User: An arginine on a loop of the target, an RHS repeat protein from Clostridium, pairs with a glutamate of this 66-residue minibinder. How far can I trust details like that?

Target: MLSPYAYDLNGNRIEKVSSKHKNNYTYDSMNRLKDSSYDGRQESFTYDKVGNRLTKTTNGITDKYVYNVKNQLKELHQDSSTNLFTYDKQGNTIKEESNLGAKTFE

Starting binder: SDFELRYIQQAIAEDDLREAMRFALKNKSKLSEQARNFARNEAHQKLPTAKPKDAREIRRFLRRLQ

Predicted complex (target, then binder):
């Protein structure tokens, strides 16, 4: 193999090969990552119209993303956790909350 | 086209947040609103599971990307 990488006509990487792994990627019409595969791991992604990630599905388990009106990540819902983020007017994160933090503390 | 956004998207497709953050900061003044939001949100989504060293790096990035 002359190169471990292959690309589509838009210059997106569609394949990466190493000695033990072969990664494959597909893209939507806006050149955003749609599907990714790696040795038994399959991920897929959806997006809103401005390009924020709405979901990530990994081997059938879906994470969900919710954004505020400024397109800042407000909520991250994963299989066993929910994380919330609050921001000041300059966009600095001022609070990170997790349902696991309260549970794991006890 | 939005070259910076596409570069950052490709780095994220490779699961290489560190490179995405490095490139975004180096090119901060050129980033479209979409590129900046994409990089910021990808960094944020890694925080809940990041090891302490990686979390510090991500939080520094988020402050500097402002």
């Amino acid at each position: 193999m002359l190169s471990p990488y292959a690309y589509d006509l838009n210059g997106n990487r569609i394949e990466k090969v190493s000695s033990k792994h072969k990664n494959n990627y597909t893209y939507d019409s806006m050149n955003r990552l749609k599907d990714s595969s790696y040795d038994g791991r399959q991920e897929s992604f959806t997006y809103d119209k401005v390009g924020n990630r709405l979901t990530k599905t990994t081997n059938g388990i879906t994470d969900k993303y919710v954004y505020n009106v400024k397109n800042q990540l407000k909520e991250l819902h994963q299989d066993s956790s929910t994380n919330l983020f609050t921001y000041d007017k300059q966009g600095n994160t001022i609070k990170e909350e997790s349902n696991l933090g309260a549970k794991t503390f006890e | 086209s939005d070259f910076e956004l596409r570069y950052i998207q490709q780095a994220i497709a490779e699961d290489d947040l560190r490179e995405a953050m490095r490139f975004a900061l180096k090119n901060k003044s050129k980033l479209s609103e979409q590129a900046r939001n994409f990089a910021r949100n990808e960094a944020h989504q890694k925080l809940p599971t990041a090891k302490p060293k990686d979390a510090r790096e991500i939080r520094r990035f988020l402050r500097r990307l402002q």

Reply: Every structure and binding effect here is computed; no binder has been made or measured. Each mutant is compared with the reference, the best binder so far.

User: Binder Asn41, on helix 3, rests against target Tyr67 and Leu73 and hydrogen-bonds to the backbone of Asn71 and Leu73. Is binding preserved, improved or reduced following N41I?

Reply: Reduced, the prediction says. Isoleucine touches target Tyr65 and Tyr67, but its side chain cannot make those hydrogen bonds, which likely explains the loss.

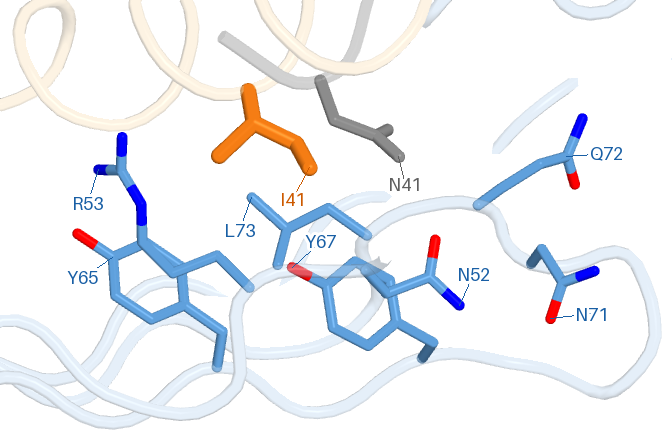
N41I near target Tyr67, Asn71 and Leu73, with the old side chain gray, the new one orange and target residues blue. The close-ups each come from a single predicted structure, whose polar contacts are dashed; the description keeps to bonds found in a majority of the models.

User: Binder loop residue Ala13 touches target Leu33. Will the target be bound less tightly after A13I?

Reply: No, about equally tightly in the model. Isoleucine also reaches target Tyr25 and Tyr27, without evident benefit. The reference stays.

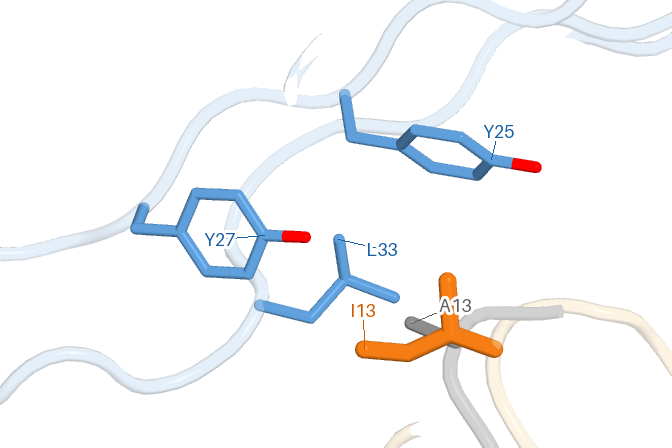
A13I beside target Tyr25, Tyr27 and Leu33.

User: On binder helix 3, Phe38 grazes target Gly51 and Glu42 forms that salt bridge, with Arg53. How would binding shift with F38I+E42L?

Reply: It is predicted to weaken. Neither new residue keeps a steady contact. The lost charge pair is a plausible cause, though the edits are not separated.

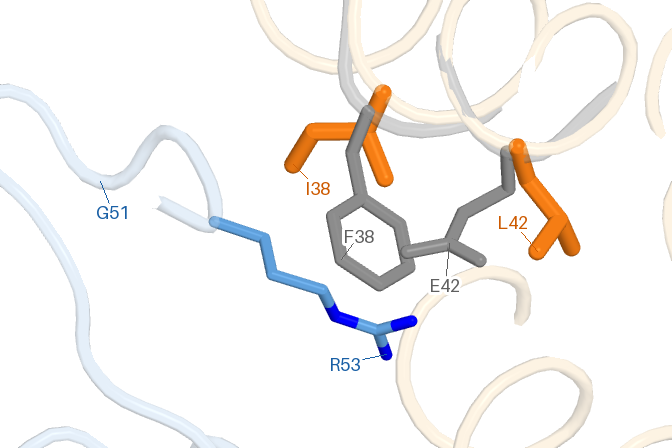
F38I+E42L with target Gly51 and Arg53.

User: Binder Gln34, on the same helix, brushes target Val50 and Gly51, near Phe38. Does Q34I+F38V preserve, improve or reduce binding?

Reply: It reduces predicted binding. Ile34 settles against target Val50 and Val38 still skims Gly51, but binder Asn41 loses both backbone bonds, which may outweigh the new packing.

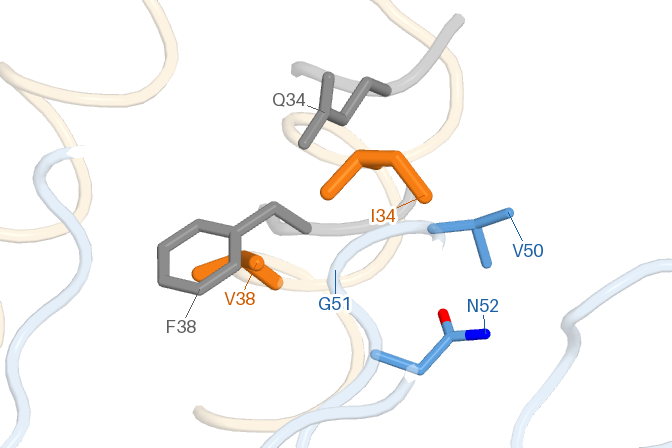
Q34I+F38V by target Val50 and Gly51.

User: Also on helix 3, binder His44 packs against and hydrogen-bonds to target Tyr87 and Thr93, while Lys46 has no stable partner. Is the hold looser after H44Q+K46Y?

Reply: No, it is predicted to be tighter, and this becomes the reference. Gln44 keeps the bond to target Thr93 and lies against Leu73, Phe85 and Tyr87; Tyr46 has no stable partner either. Farther off, binder Arg6 bonds to target Asn12, and binder Asp15 pairs with target Arg41. Flexible glutamine may fit better, but neither edit can be credited alone.

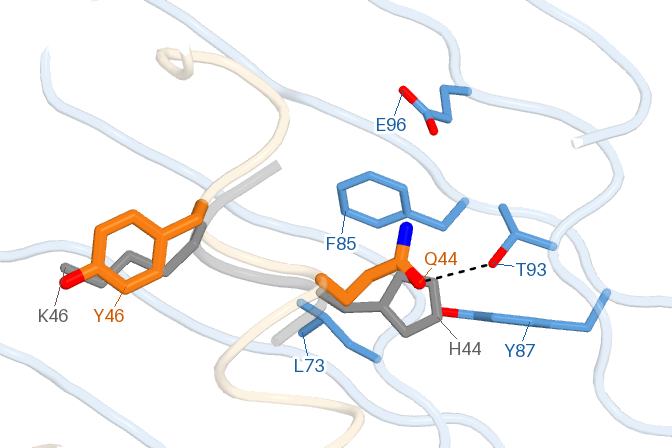
H44Q+K46Y with target Leu73, Phe85, Tyr87 and Thr93.

User: Back to binder Glu42 and its bridge to target Arg53. What would E42Q do to binding?

Reply: It would probably weaken sharply, and the model cannot place the binder with confidence. Glutamine has a similar shape but no charge, suggesting that the charge matters, as the leucine mutant also hinted.

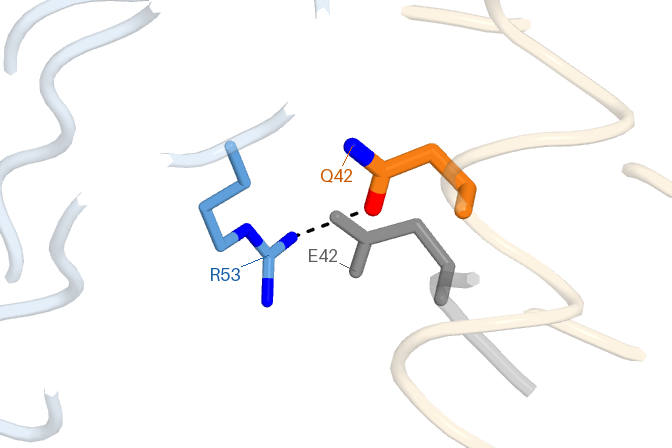
E42Q and target Arg53.

User: Binder Glu14, in a loop, forms salt bridges with target Arg13 and Lys16. Is binding preserved, improved or reduced following E14W?

Reply: Reduced, as modelled. Tryptophan spreads over target Tyr5, Arg13, Glu15, Lys16 and Tyr25, but both bridges go, as does binder Asp15's. Surface contact seems a poor substitute for charge pairing here.

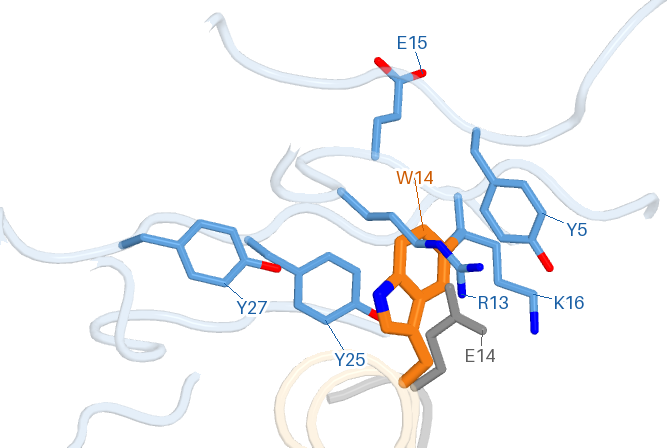
E14W among target Tyr5, Arg13, Lys16 and Tyr25.

User: Binder Leu47, on helix 3, only just reaches target Glu96. Will binding be less tight after L47E?

Reply: Yes, much less, by prediction. Glu47 bonds to target Thr93, but the binder shifts and loses contacts, including the bond from its Gln66 to target Asn92. Repulsion from Glu96 may drive the move.

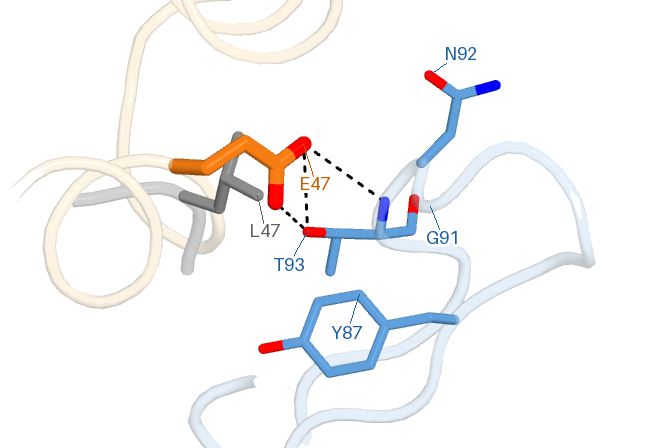
L47E near target Tyr87 and Thr93, with the old binder laid onto the new pose.

User: How would binding shift if binder Asn41, with its bonds to the target backbone, took on N41S?

Reply: It would likely weaken. Serine only rests against target Leu73. Although polar, it is probably too short to make asparagine's bonds.

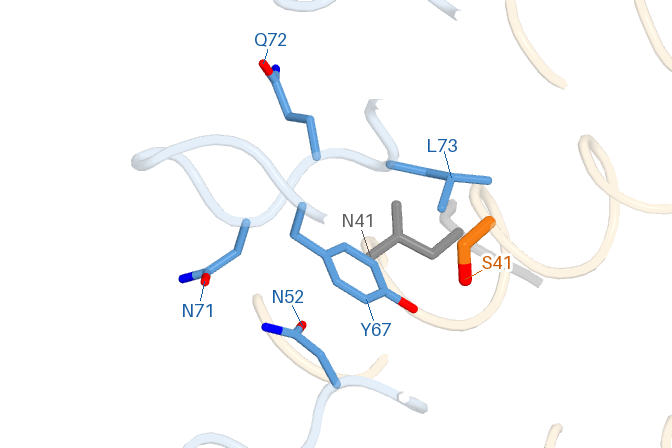
N41S near target Asn71 and Leu73.

User: Binder Gln45, on helix 3, lies against target Tyr65. Does Q45F preserve, improve or reduce binding?

Reply: It greatly reduces predicted binding. The ring touches target Arg53, Tyr65 and Leu73, while binder Arg6 and Gln66 each lose a hydrogen bond. A hydrophobic group here may disturb how the binder sits.

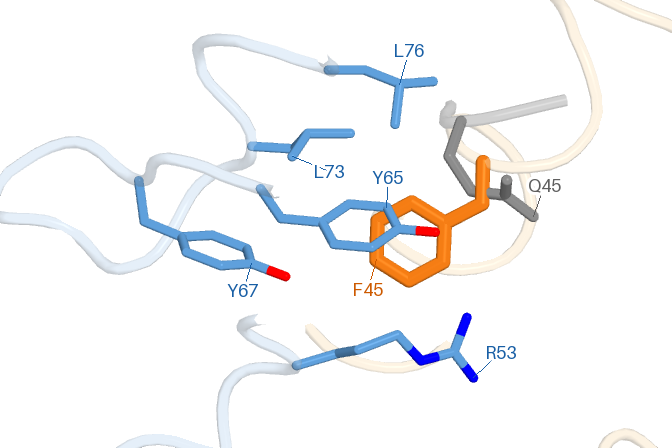
Q45F among target Arg53, Tyr65 and Leu73.

User: N41A+L47H changes the binder's backbone-bonding asparagine and the leucine beside target Glu96. Is the target held less tightly?

Reply: Yes, in the prediction. His47 bonds to target Glu96 and touches Phe105, but Ala41 merely brushes Tyr65, Tyr67 and Leu73. The missing backbone bonds fit the earlier position 41 results, though histidine's share is unknown.

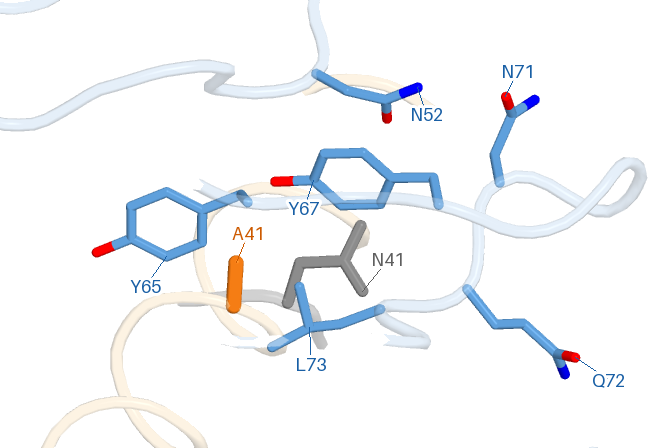
N41A near target Tyr65, Tyr67 and Leu73.

User: Binder Arg6, on helix 1, bonds to target Asn12 and the Asn10 backbone, and loop residue Asp15 pairs with target Arg41. How would R6K+D15E shift binding?

Reply: It would probably not shift, so the reference stays. Lys6 keeps only the Asn12 bond, and Glu15 keeps the bridge while approaching the like-charged target Glu43. These conservative swaps apparently retain enough.

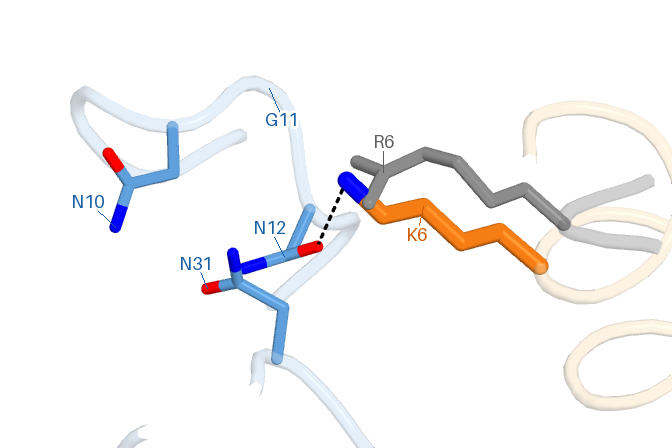
R6K by target Asn10 and Asn12.

User: Take binder Gln45 again, against target Tyr65. Is binding preserved, improved or reduced following Q45L?

Reply: Reduced, according to the model. Leucine touches target Tyr65, Leu73 and Leu76, while binder Asp15 loses its bridge. As with phenylalanine, added hydrophobic contact does not pay, so the spot may prefer a polar group.

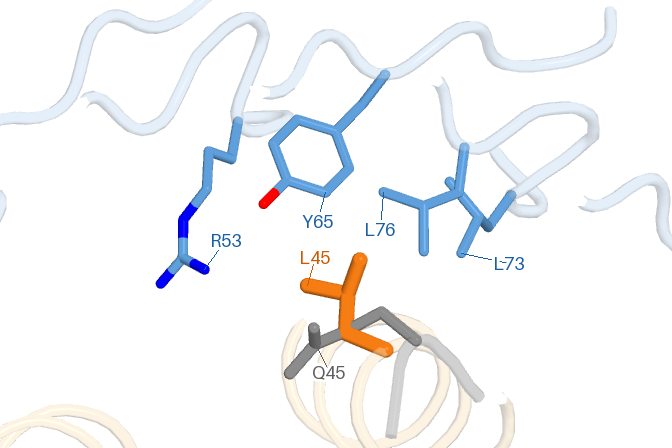
Q45L among target Tyr65, Leu73 and Leu76.

User: Binder Gln9, on helix 1, skims target Asn31 and Arg32. Will binding be looser after Q9Y?

Reply: No, it is expected to be tighter, making this the reference. Tyrosine lies against target Arg32 and Tyr47, plausibly filling space that glutamine left open. Binder Gln45 also gains a hydrogen bond to target Tyr65.

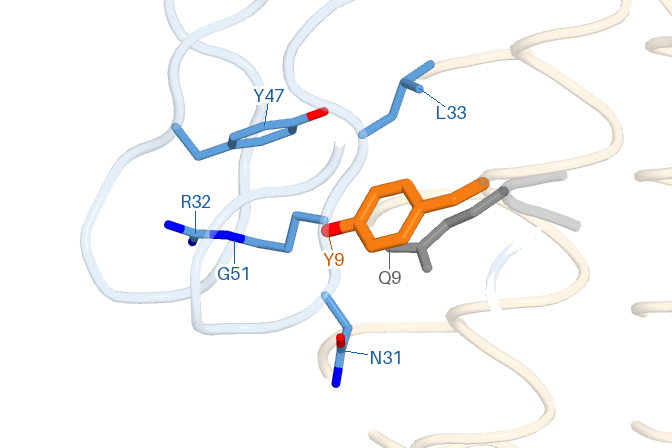
Q9Y beside target Arg32 and Tyr47.

User: Binder Gln44 sits among target Leu73, Phe85, Tyr87 and Thr93, bonding to the threonine. How would binding shift with Q44W?

Reply: It would likely weaken greatly, and no reliable binding position emerges. Tryptophan may be too bulky for a space that accepts histidine or glutamine.

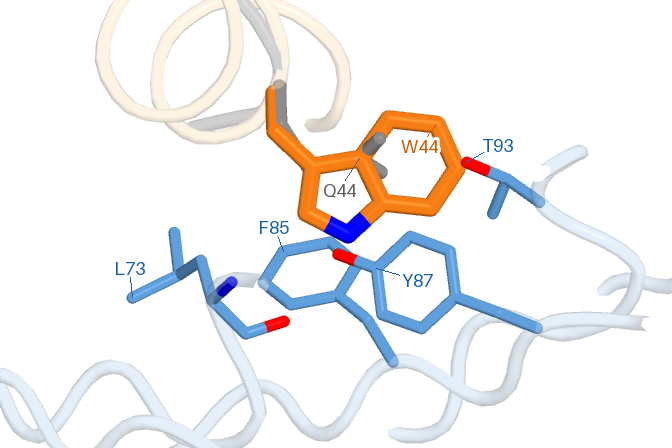
Q44W laid onto the earlier design's pose, with target Leu73, Phe85, Tyr87 and Thr93.

User: Binder Arg6 bonds to target Asn10 and Asn12 and touches Asn31; binder Arg40, on helix 3, bonds to the target's Asn71 backbone. Does R6L+R40M preserve, improve or reduce binding?

Reply: It reduces computed binding. Leu6 keeps only the Asn31 contact, and Met40 has no lasting partner. The lost hydrogen bonds probably matter, though either edit could be responsible.

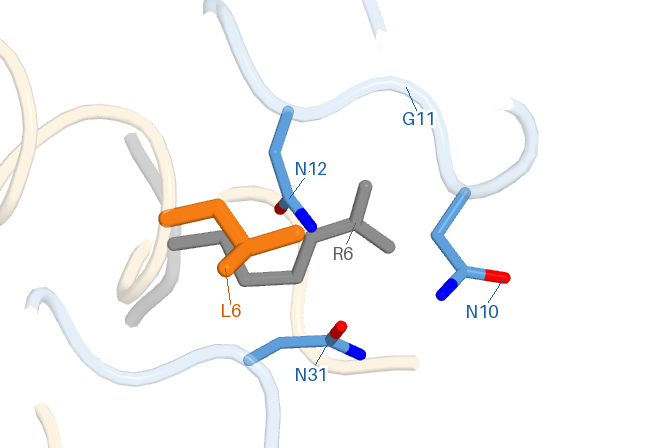
R6L near target Asn10, Asn12 and Asn31.

User: Binder Ile12, on helix 1, makes slight contact with target Arg53. Will the target be bound less tightly after I12S?

Reply: No, far more tightly in the prediction, and this becomes the reference. Ser12's backbone bonds to target Arg53, binder Tyr9 bonds to the target's Gly51 backbone, and binder Gln10 bonds to target Asn12 and Arg13 in place of Tyr27. The smaller side chain may let the helix settle into these bonds.

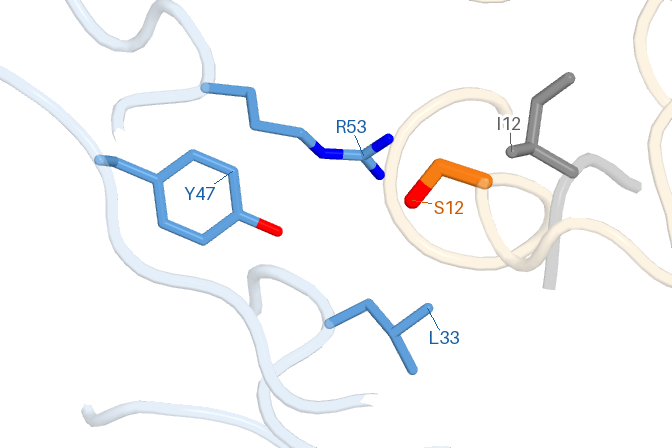
I12S with target Leu33, Tyr47 and Arg53.

User: Binder Arg6 still contacts target Asn10, Asn12 and Asn31, and binder Gln45 both touches and bonds to target Tyr65. How would R6Q+Q45I shift binding?

Reply: It is predicted to weaken greatly. Gln6 keeps both hydrogen bonds but leaves Asn31, while Ile45 touches Tyr65 without bonding. That fits the other hydrophobic edits at 45, though R6Q may contribute.

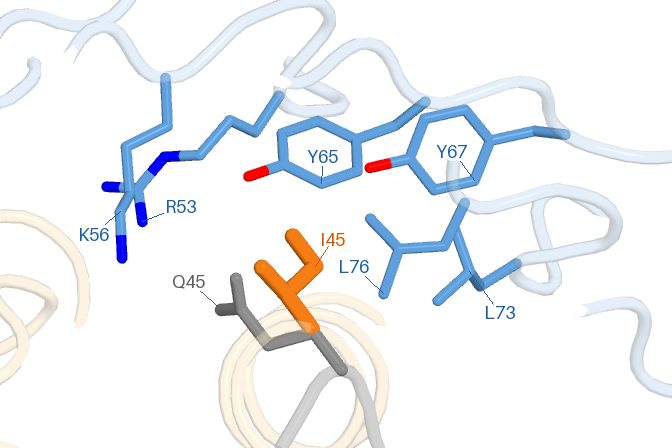
Q45I near target Arg53, Tyr65 and Leu73.

User: Which binder comes out best?

Reply: The one carrying Q9Y+I12S+H44Q+K46Y. Its interface is confidently modelled, and it is predicted to bind far better than the start.

Final binder: SDFELRYIYQASAEDDLREAMRFALKNKSKLSEQARNFARNEAQQYLPTAKPKDAREIRRFLRRLQ

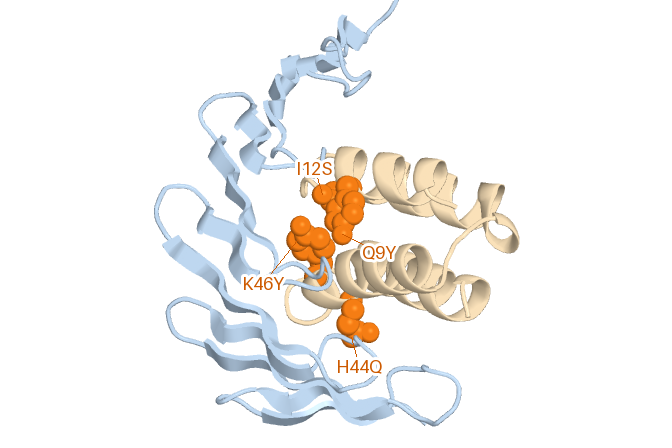
The final complex, target pale blue and binder pale orange, with side chains that differ from the start as orange spheres.

User: What does this target want from a binder?

Reply: On binder helix 3, the predictions favor Asn41 for bonding to the target's Asn71 and Leu73 backbone, a negative charge at 42 facing Arg53, a modest polar residue at 44 by Thr93, and glutamine at 45 against Tyr65. On helix 1, they favor a hydrogen-bond donor at 6 for target Asn12, tyrosine at 9 against Arg32 and Tyr47, and a small serine at 12. The following binder loop suits acidic residues: in the final model, its Asp16 and nearby Glu19 meet target Arg13 and Lys16, while its Glu14 pairs with target Arg41 and Lys56.

The predictions argue against tryptophan at binder position 14 or 44, hydrophobic residues at 41 or 45, a neutral residue at 42, and glutamate at 47 near target Glu96. Extra packing here seldom appears to repay a lost hydrogen bond or salt bridge.